The target was a DUF6922 domain-containing protein from Bacteroidota.

Target sequence: MYFSDYPLHKEARLRKSLLWEYDTEKIDWLKMRNIIVQRVIERGRPDDFYAILNKYSLDGVKQAIRQIPNLNKKDVAFVSTIFGINKSELKCCTTKRLKTQHWES

Starting antibody Fv, numbered sequentially along each chain: VH: QVQLVQSGAEVKKPGSSVKVSCKASGYTYGNYDIEWVRQAPGQGLEWMGIINVTLGKTDYNQRFKGRVTITADESTSTAYMELSSLRSEDTAVYYCAREGDDRVGALTLWGQGTLVTVSS VL: DIVMTQTPLSLSVTPGQPASISCRSSQSLQESENYTALHWYLQKPGQSPQLLIYEASNRFSGVPDRFSGSGSGTDFTLKISRVEAEDVGVYYCMQMLDFPYTFGQGTKLEIK

The predicted pose of the binder on its target:
Amino acid sequence: MYFSDYPLHKEARLRKSLLWEYDTEKIDWLKMRNIIVQRVIERGRPDDFYAILNKYSLDGVKQAIRQIPNLNKKDVAFVSTIFGINKSELKCCTTKRLKTQHWES
Amino acid sequence: QVQLVQSGAEVKKPGSSVKVSCKASGYTYGNYDIEWVRQAPGQGLEWMGIINVTLGKTDYNQRFKGRVTITADESTSTAYMELSSLRSEDTAVYYCAREGDDRVGALTLWGQGTLVTVSS
Amino acid sequence: DIVMTQTPLSLSVTPGQPASISCRSSQSLQESENYTALHWYLQKPGQSPQLLIYEASNRFSGVPDRFSGSGSGTDFTLKISRVEAEDVGVYYCMQMLDFPYTFGQGTKLEIK
């Protein structure tokens, strides 16, 4: 599995630029898990992935991914490949009416 | 074709305002911020600010504080930059730009530019 | 604000010869071990800027392999191994680490 060596990268830090619209000093990292994980899926570099894996665990990251409401086709393919998550497990891919609006591109 | 198409050139008097539009086409919007950059004649590039088009959140270069407003309309896939209290030194080409696909963290897509001339 | 300083501000190069442009930042642009928030643009006469190099050393799609970027921390270099006529324009480095994002002053490249 990709990033399976993340326990060796505990010093990895999330890039502040990924969250520019938020005050990172006042972030509740637990409550904002899903938002932060989604941003890393969309825009992250390897160190950002290592950072969220060390912060939330693999299970926590995978659970956040499953709950993302809106994820484009490219990132759906990415999470399937990188984390071994089937499209049928993803909320973004099972909500018919809202998904139709997001897939019009 | 993926592109950003800006509104046409404008001639303005000092003290007035200008609002430049930037229409996205070939993609629907969403995961891309829109940024604004200007260039005075014969001068370098100057970053003005950024908007998250879904949240409407903005951040501005402090040198324009109080004069620049960036907005977005998701229903038309259009971003706007308004500059108020215009001065002659605001004469410039104004660009909108977007970050790239595939996690390219740089501005890869640029509008054609909009010349704003401020003269009495 | 992060100050970006380019040298030289102007170059005149014989076709086929190499060119080198320096960019220095007032603070480190390393956002992480593997990410450098430094990008290079070319603005050809009468055109919008176009991306050449992102994250210090990565060539953008469609950019010829005669362009290369290097450096880390505060010191960065753009190299053109063999300058061609279509390389004429103004080259800018840009930091995207902290707001406001800032550009170098530009380096105008001309053919001798």

All structures and changes in binding described here were computed, and none was measured.

Heavy Y27->E + heavy Y29->S scored above the starting design. Neither CDR-H1 tyrosine had made a steady contact with the target; heavy E27 made none either, and heavy S29 only grazed target N72. Elsewhere, heavy L55 came to rest against target E21 and heavy D101 against target K74, while heavy R103 exchanged packing with target R43 for a hydrogen bond to the target V40 backbone. The benefit may therefore have been indirect. This mutant became the parent, the design on which further replacements were made.

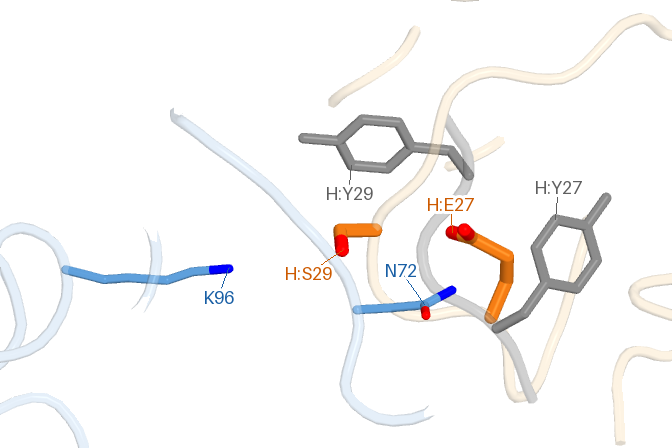
Heavy Y27->E + heavy Y29->S with target N72 and K96, showing old side chains in gray, new ones in orange and target residues in blue. The close-ups each come from a single predicted structure, whose polar contacts are dashed; the discussion ignores those that don't recur across predictions.

With heavy N52->M + light Y101->H, predicted binding was far weaker than for the parent. Heavy N52 had lain against target W20 and hydrogen-bonded to target E21, whereas light Y101 had only brushed target S17. The mutant could not be placed reliably on the target, so its contacts were unknown, though methionine may have been too long for the site. The parent was kept.

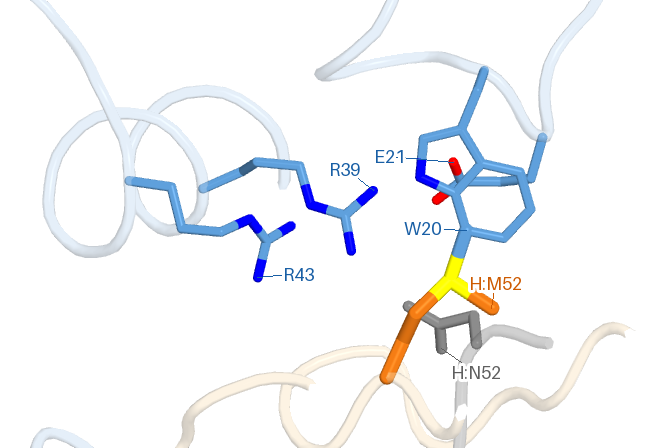
Heavy N52->M with target W20, E21, R39 and R43.

Heavy E99->Y + light F99->P was expected to enhance affinity. In CDR-H3, the tyrosine packed against target R43, which the glutamate had scarcely reached; in CDR-L3, proline met target W20 as phenylalanine had. Light E55 gained a salt bridge to target R15 and light D98 settled against target K16, while heavy N31 lost its backbone hydrogen bond to target R43 and heavy L55 its packing with target E21. Aromatic rings pair well with arginine, but neither replacement could be credited alone. Both were carried forward.

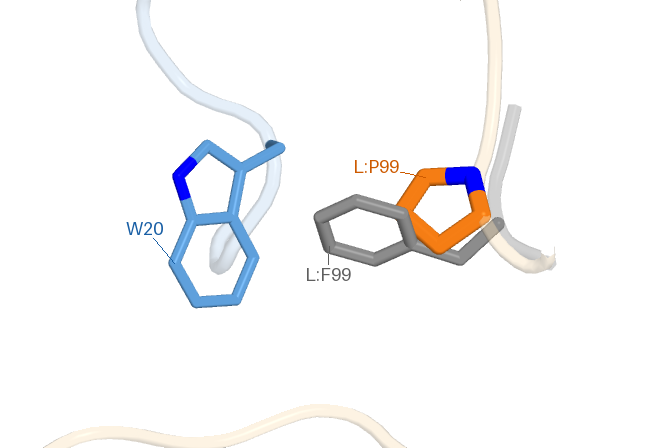
Light F99->P with target W20.

The mutant heavy S29->I + heavy R103->Y + light E31->Y scored far below the new parent. Heavy R103 had hydrogen-bonded to the backbone of target V40, I41 and G44, and light E31 to target K16 and S17; heavy S29 had been marginal. No dependable bound structure emerged. The tyrosines probably could not reproduce these polar networks, and the replacements were discarded.

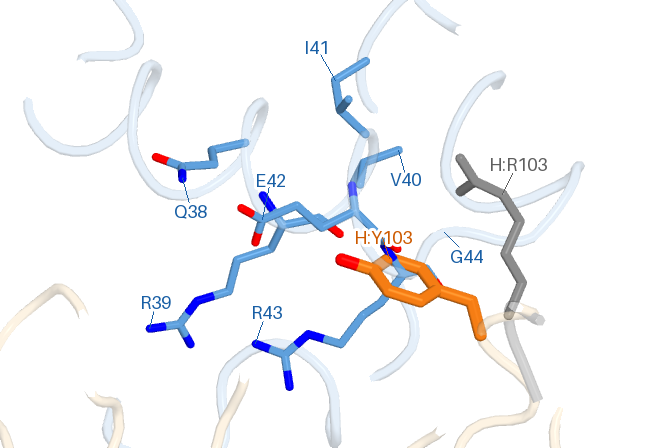
Heavy R103->Y with the target segment from Q38 to G44.

Heavy R103->M + light E31->T + light Y35->E was expected to reduce affinity sharply and was not retained. Besides altering the same hydrogen-bonding residues, it removed a CDR-L1 ring that had rested against target R15, R45 and D47. Methionine lacks arginine's hydrogen-bond donors, and glutamate might be repelled by target D47, but the modelled complex was too uncertain to confirm either explanation.

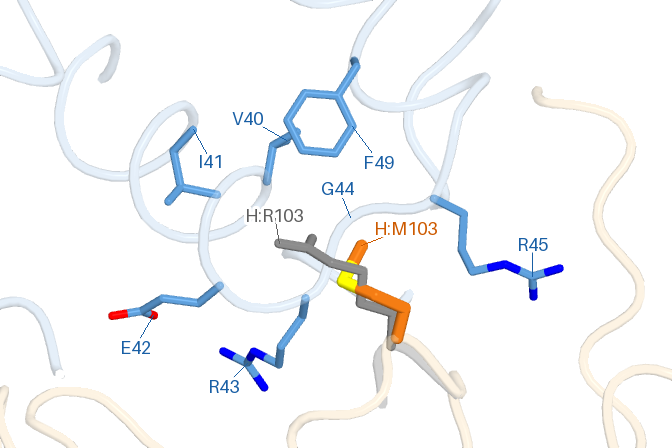
Heavy R103->M with target V40 through R45 and F49.

For light E31->Y + light D98->G, predicted binding was much weaker, and the parent stood. Light E31 had engaged target R15, K16 and S17, and light D98 had formed a salt bridge with target K16. The new contacts could not be established. Because heavy R103 was intact, the result suggested that removing these acids from beside a basic stretch of the target was costly in itself.

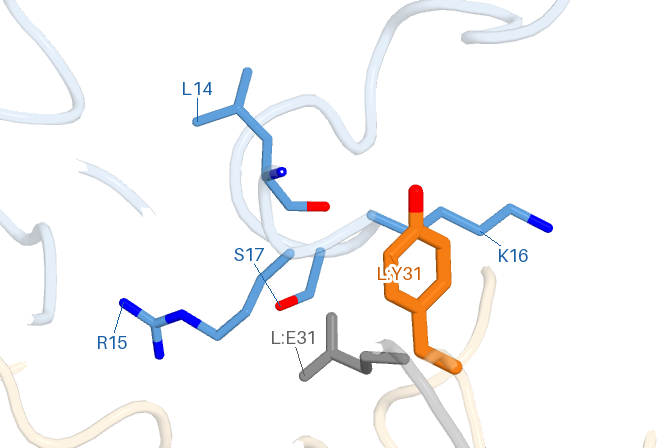
Light E31->Y with target L14, R15, K16 and S17.

Heavy N31->Q + heavy L55->T + heavy Y99->E gave stronger predicted binding and became the parent. The backbone hydrogen bond from heavy position 31 moved from target E42 to R43. Heavy T55 gave up the leucine's glancing contacts with target E21, Y22 and R39, and the restored heavy E99 lacked the tyrosine's packing against target R43. Light E31 and light Y35 also lost hydrogen bonds, to target S17 and D47 respectively. These contacts did not explain the gain, but the tyrosine at heavy 99 was evidently dispensable.

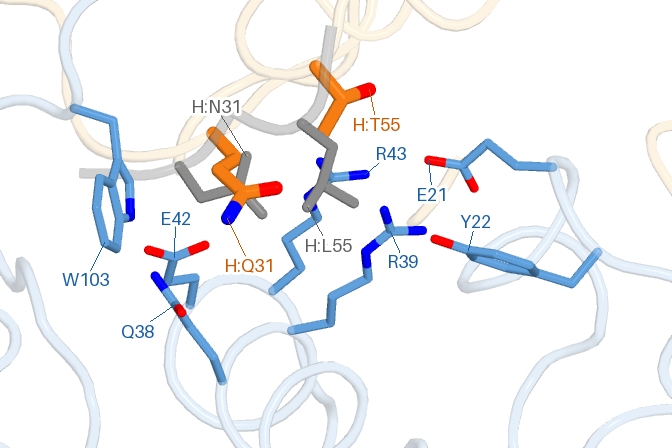
Heavy N31->Q + heavy L55->T with target E21, Y22, R39, E42 and R43.

Against this parent, heavy D33->S + light P99->D scored far lower and was dropped. Heavy D33 in CDR-H1 had packed against and hydrogen-bonded to target W20 while forming a salt bridge with target R43; serine kept only a faint contact with the tryptophan. Light D99 skimmed target W20, where the proline by now had no steady contact. Heavy G100 and D101 formed new polar contacts with target R43, but the like-charged heavy R98 also came close to it. Loss of the heavy-chain aspartate seemed the likelier cause.

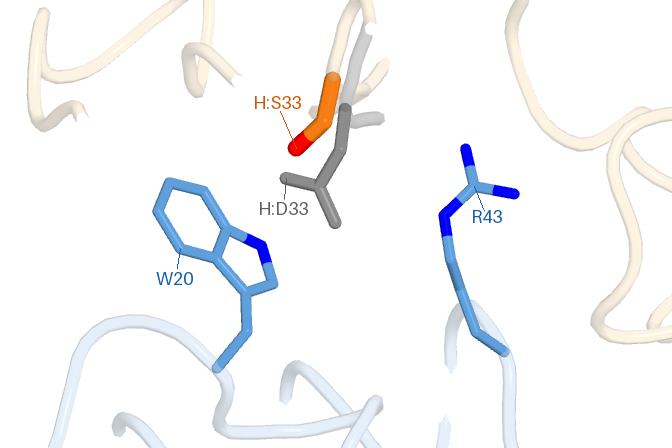
Heavy D33->S with target W20 and R43.

Heavy N52->L + light E55->Q was expected to reduce affinity. In CDR-H2, leucine preserved packing with target W20 but could not hydrogen-bond to target E21. In CDR-L2, neutral glutamine reduced the salt bridge with target R45 to a slight touch. New contacts from heavy Q31 to target Q38, R39 and E42 apparently did not compensate, and the parent was retained.

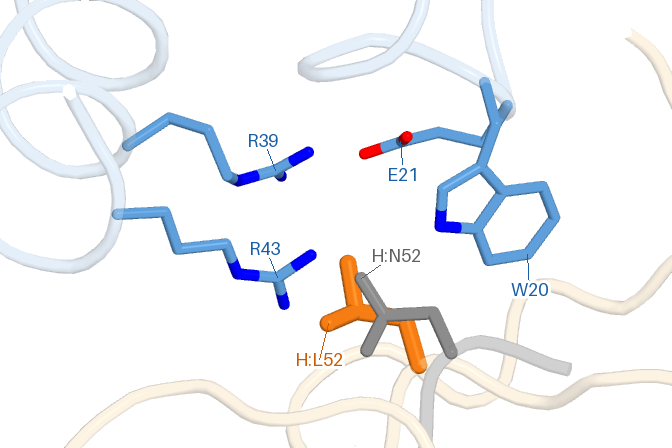
Heavy N52->L with target W20, E21, R39 and R43.

Heavy Q31->N + heavy N52->S scored about level with the parent and did not displace it. The backbone hydrogen bond at heavy 31 returned from target R43 to E42, and heavy S52 made only weak contact with target W20, E21 and R39. The asparagine's hydrogen bond to target E21 thus appeared nonessential, at least when a small, neutral, polar residue took its place.

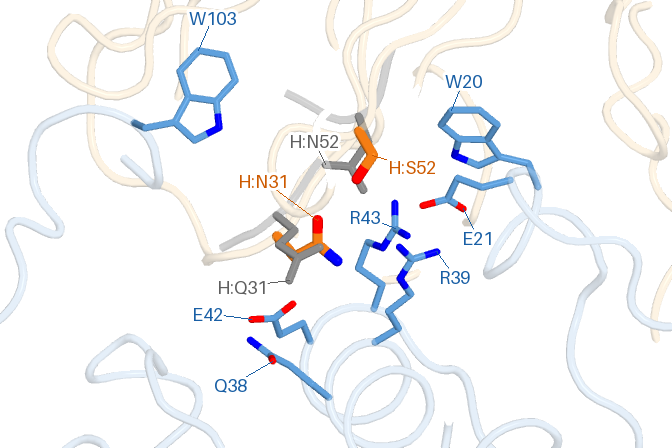
Heavy Q31->N + heavy N52->S with target W20, E21, R39, E42 and R43.

With heavy N52->D + heavy R103->P, predicted binding was far weaker. The aspartate gained a salt bridge to target R39 but brought negative charge close to target E21. Proline still lay against target R43, yet lost the arginine's hydrogen bonds to the backbone of target V40, I41 and G44. Either the repulsion or the missing bonds could have contributed, and neither replacement was kept.

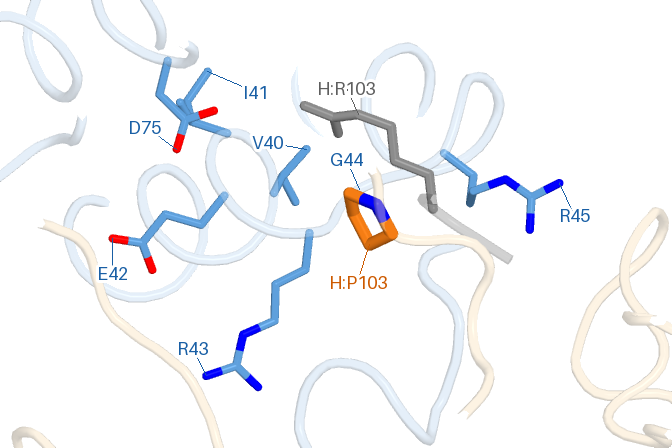
Heavy R103->P with target V40 through R45 and D75.

The CDR-H3 mutant heavy R103->L + heavy G105->W scored far below the parent and was set aside. Leucine had no side-chain donors for the target backbone, and tryptophan added considerable bulk where glycine had just reached target R15. Crowding was plausible, but there was no trustworthy complex in which to check it.

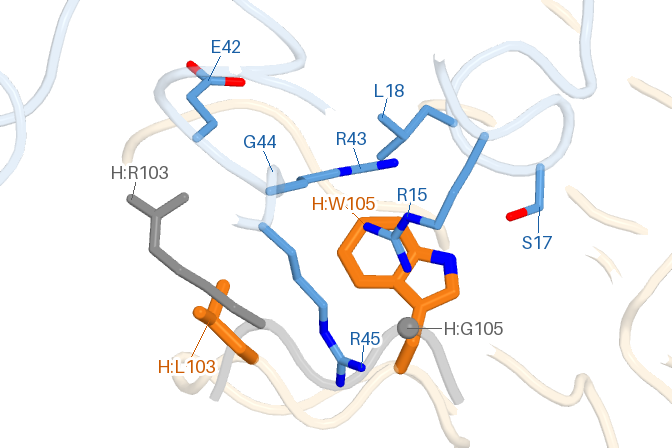
Heavy R103->L + heavy G105->W with target R15, S17, L18 and E42 through R45.

Heavy Q31->S + heavy D101->E + light P99->L left predicted binding essentially unchanged. Heavy S31 kept the backbone hydrogen bond to target R43 and also engaged it through its side chain. The longer heavy E101 formed a salt bridge with target K74, which aspartate had hardly touched, and light L99 packed against target W20, unlike the parent's proline. These added contacts brought no net advantage, so the parent remained.

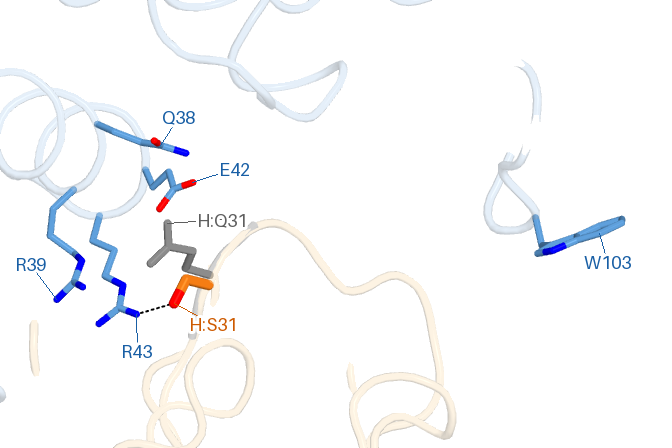
Heavy Q31->S with target Q38, R39, E42 and R43.

For heavy I50->P + light E55->Q, a large reduction in affinity was expected. Proline, like isoleucine, contacted target W20, while glutamine lay against target R45 without the salt bridge. Light Y35 also lost its packing with target D47. Light E55->Q had fared less poorly alongside heavy N52->L, which suggested an added cost from proline, perhaps through distortion of the strand leading into CDR-H2. The mutant was not carried forward.

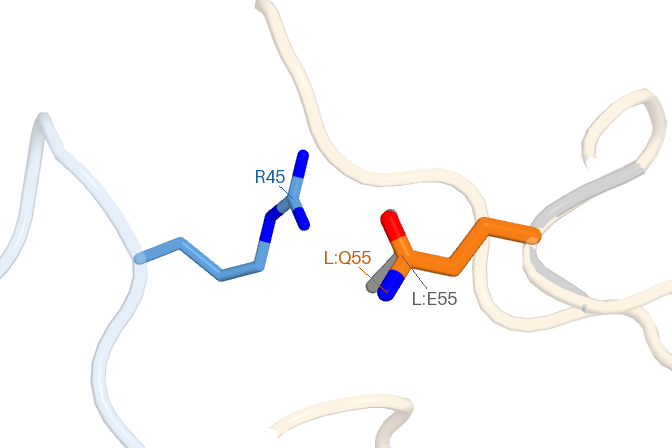
Light E55->Q with target R45.

Heavy I51->L + heavy R103->S + light D98->T scored below the parent and was not adopted. Either residue at heavy 51 only grazed target W20. Heavy S103 hydrogen-bonded through its backbone to target R45 but lost the arginine's bonds to target V40, I41 and G44, and light T98 lost both packing and the salt bridge with target K16. Light E31 regained hydrogen bonds to target S17, and heavy K57 met target Y22, which may have softened these losses.

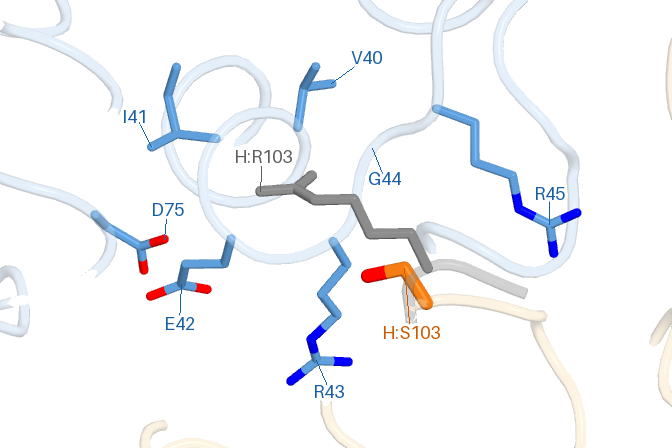
Heavy R103->S with target V40 through R45 and D75.

The best design overall was heavy Y27->E + heavy Y29->S + heavy N31->Q + heavy L55->T + light F99->P, with heavy 99 back at its original glutamate. It scored far above the starting design, and its interface was predicted with moderate confidence.

Its sequence was: VH: QVQLVQSGAEVKKPGSSVKVSCKASGETSGQYDIEWVRQAPGQGLEWMGIINVTTGKTDYNQRFKGRVTITADESTSTAYMELSSLRSEDTAVYYCAREGDDRVGALTLWGQGTLVTVSS VL: DIVMTQTPLSLSVTPGQPASISCRSSQSLQESENYTALHWYLQKPGQSPQLLIYEASNRFSGVPDRFSGSGSGTDFTLKISRVEAEDVGVYYCMQMLDPPYTFGQGTKLEIK

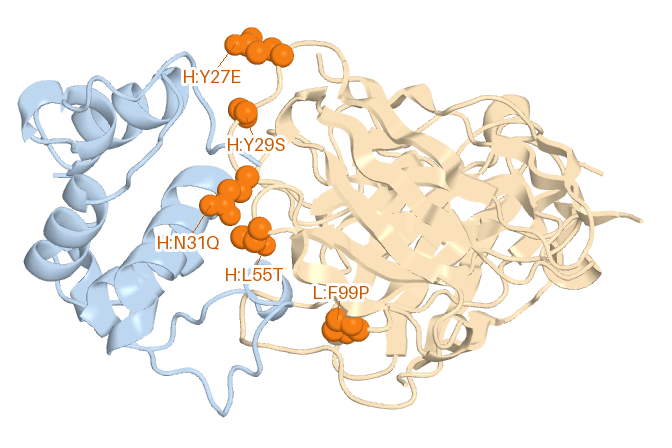
The whole final complex, with the target in pale blue, the binder in pale orange and side chains that differ from the start as orange spheres.

Taken together, the predictions favored a binder that surrounded target W20 with heavy D33, I50, N52 and D59 and offered an arginine at heavy 103 to the backbone of target V40, I41 and G44. They also favored acids facing the target's basic residues: heavy D33 at target R43, light E55 at target R45, and light E31 and D98 at target K16. The aromatic light Y35 covered target L14, R15, D47 and D48. Heavy 52 suited a small, neutral, polar side chain, whereas heavy 31, which bonded mainly through its backbone, accepted glutamine, asparagine or serine, and light 99 accepted proline or leucine.

Because every mutant combined replacements, these preferences remained inferences. The predictions disfavored mutants that replaced heavy R103, removed those acids or light Y35, put a larger hydrophobic or an acidic residue at heavy 52, or introduced proline at heavy 50 or tryptophan at heavy 105. Predicted gains came from changes around the edge of the interface that left its central residues in place.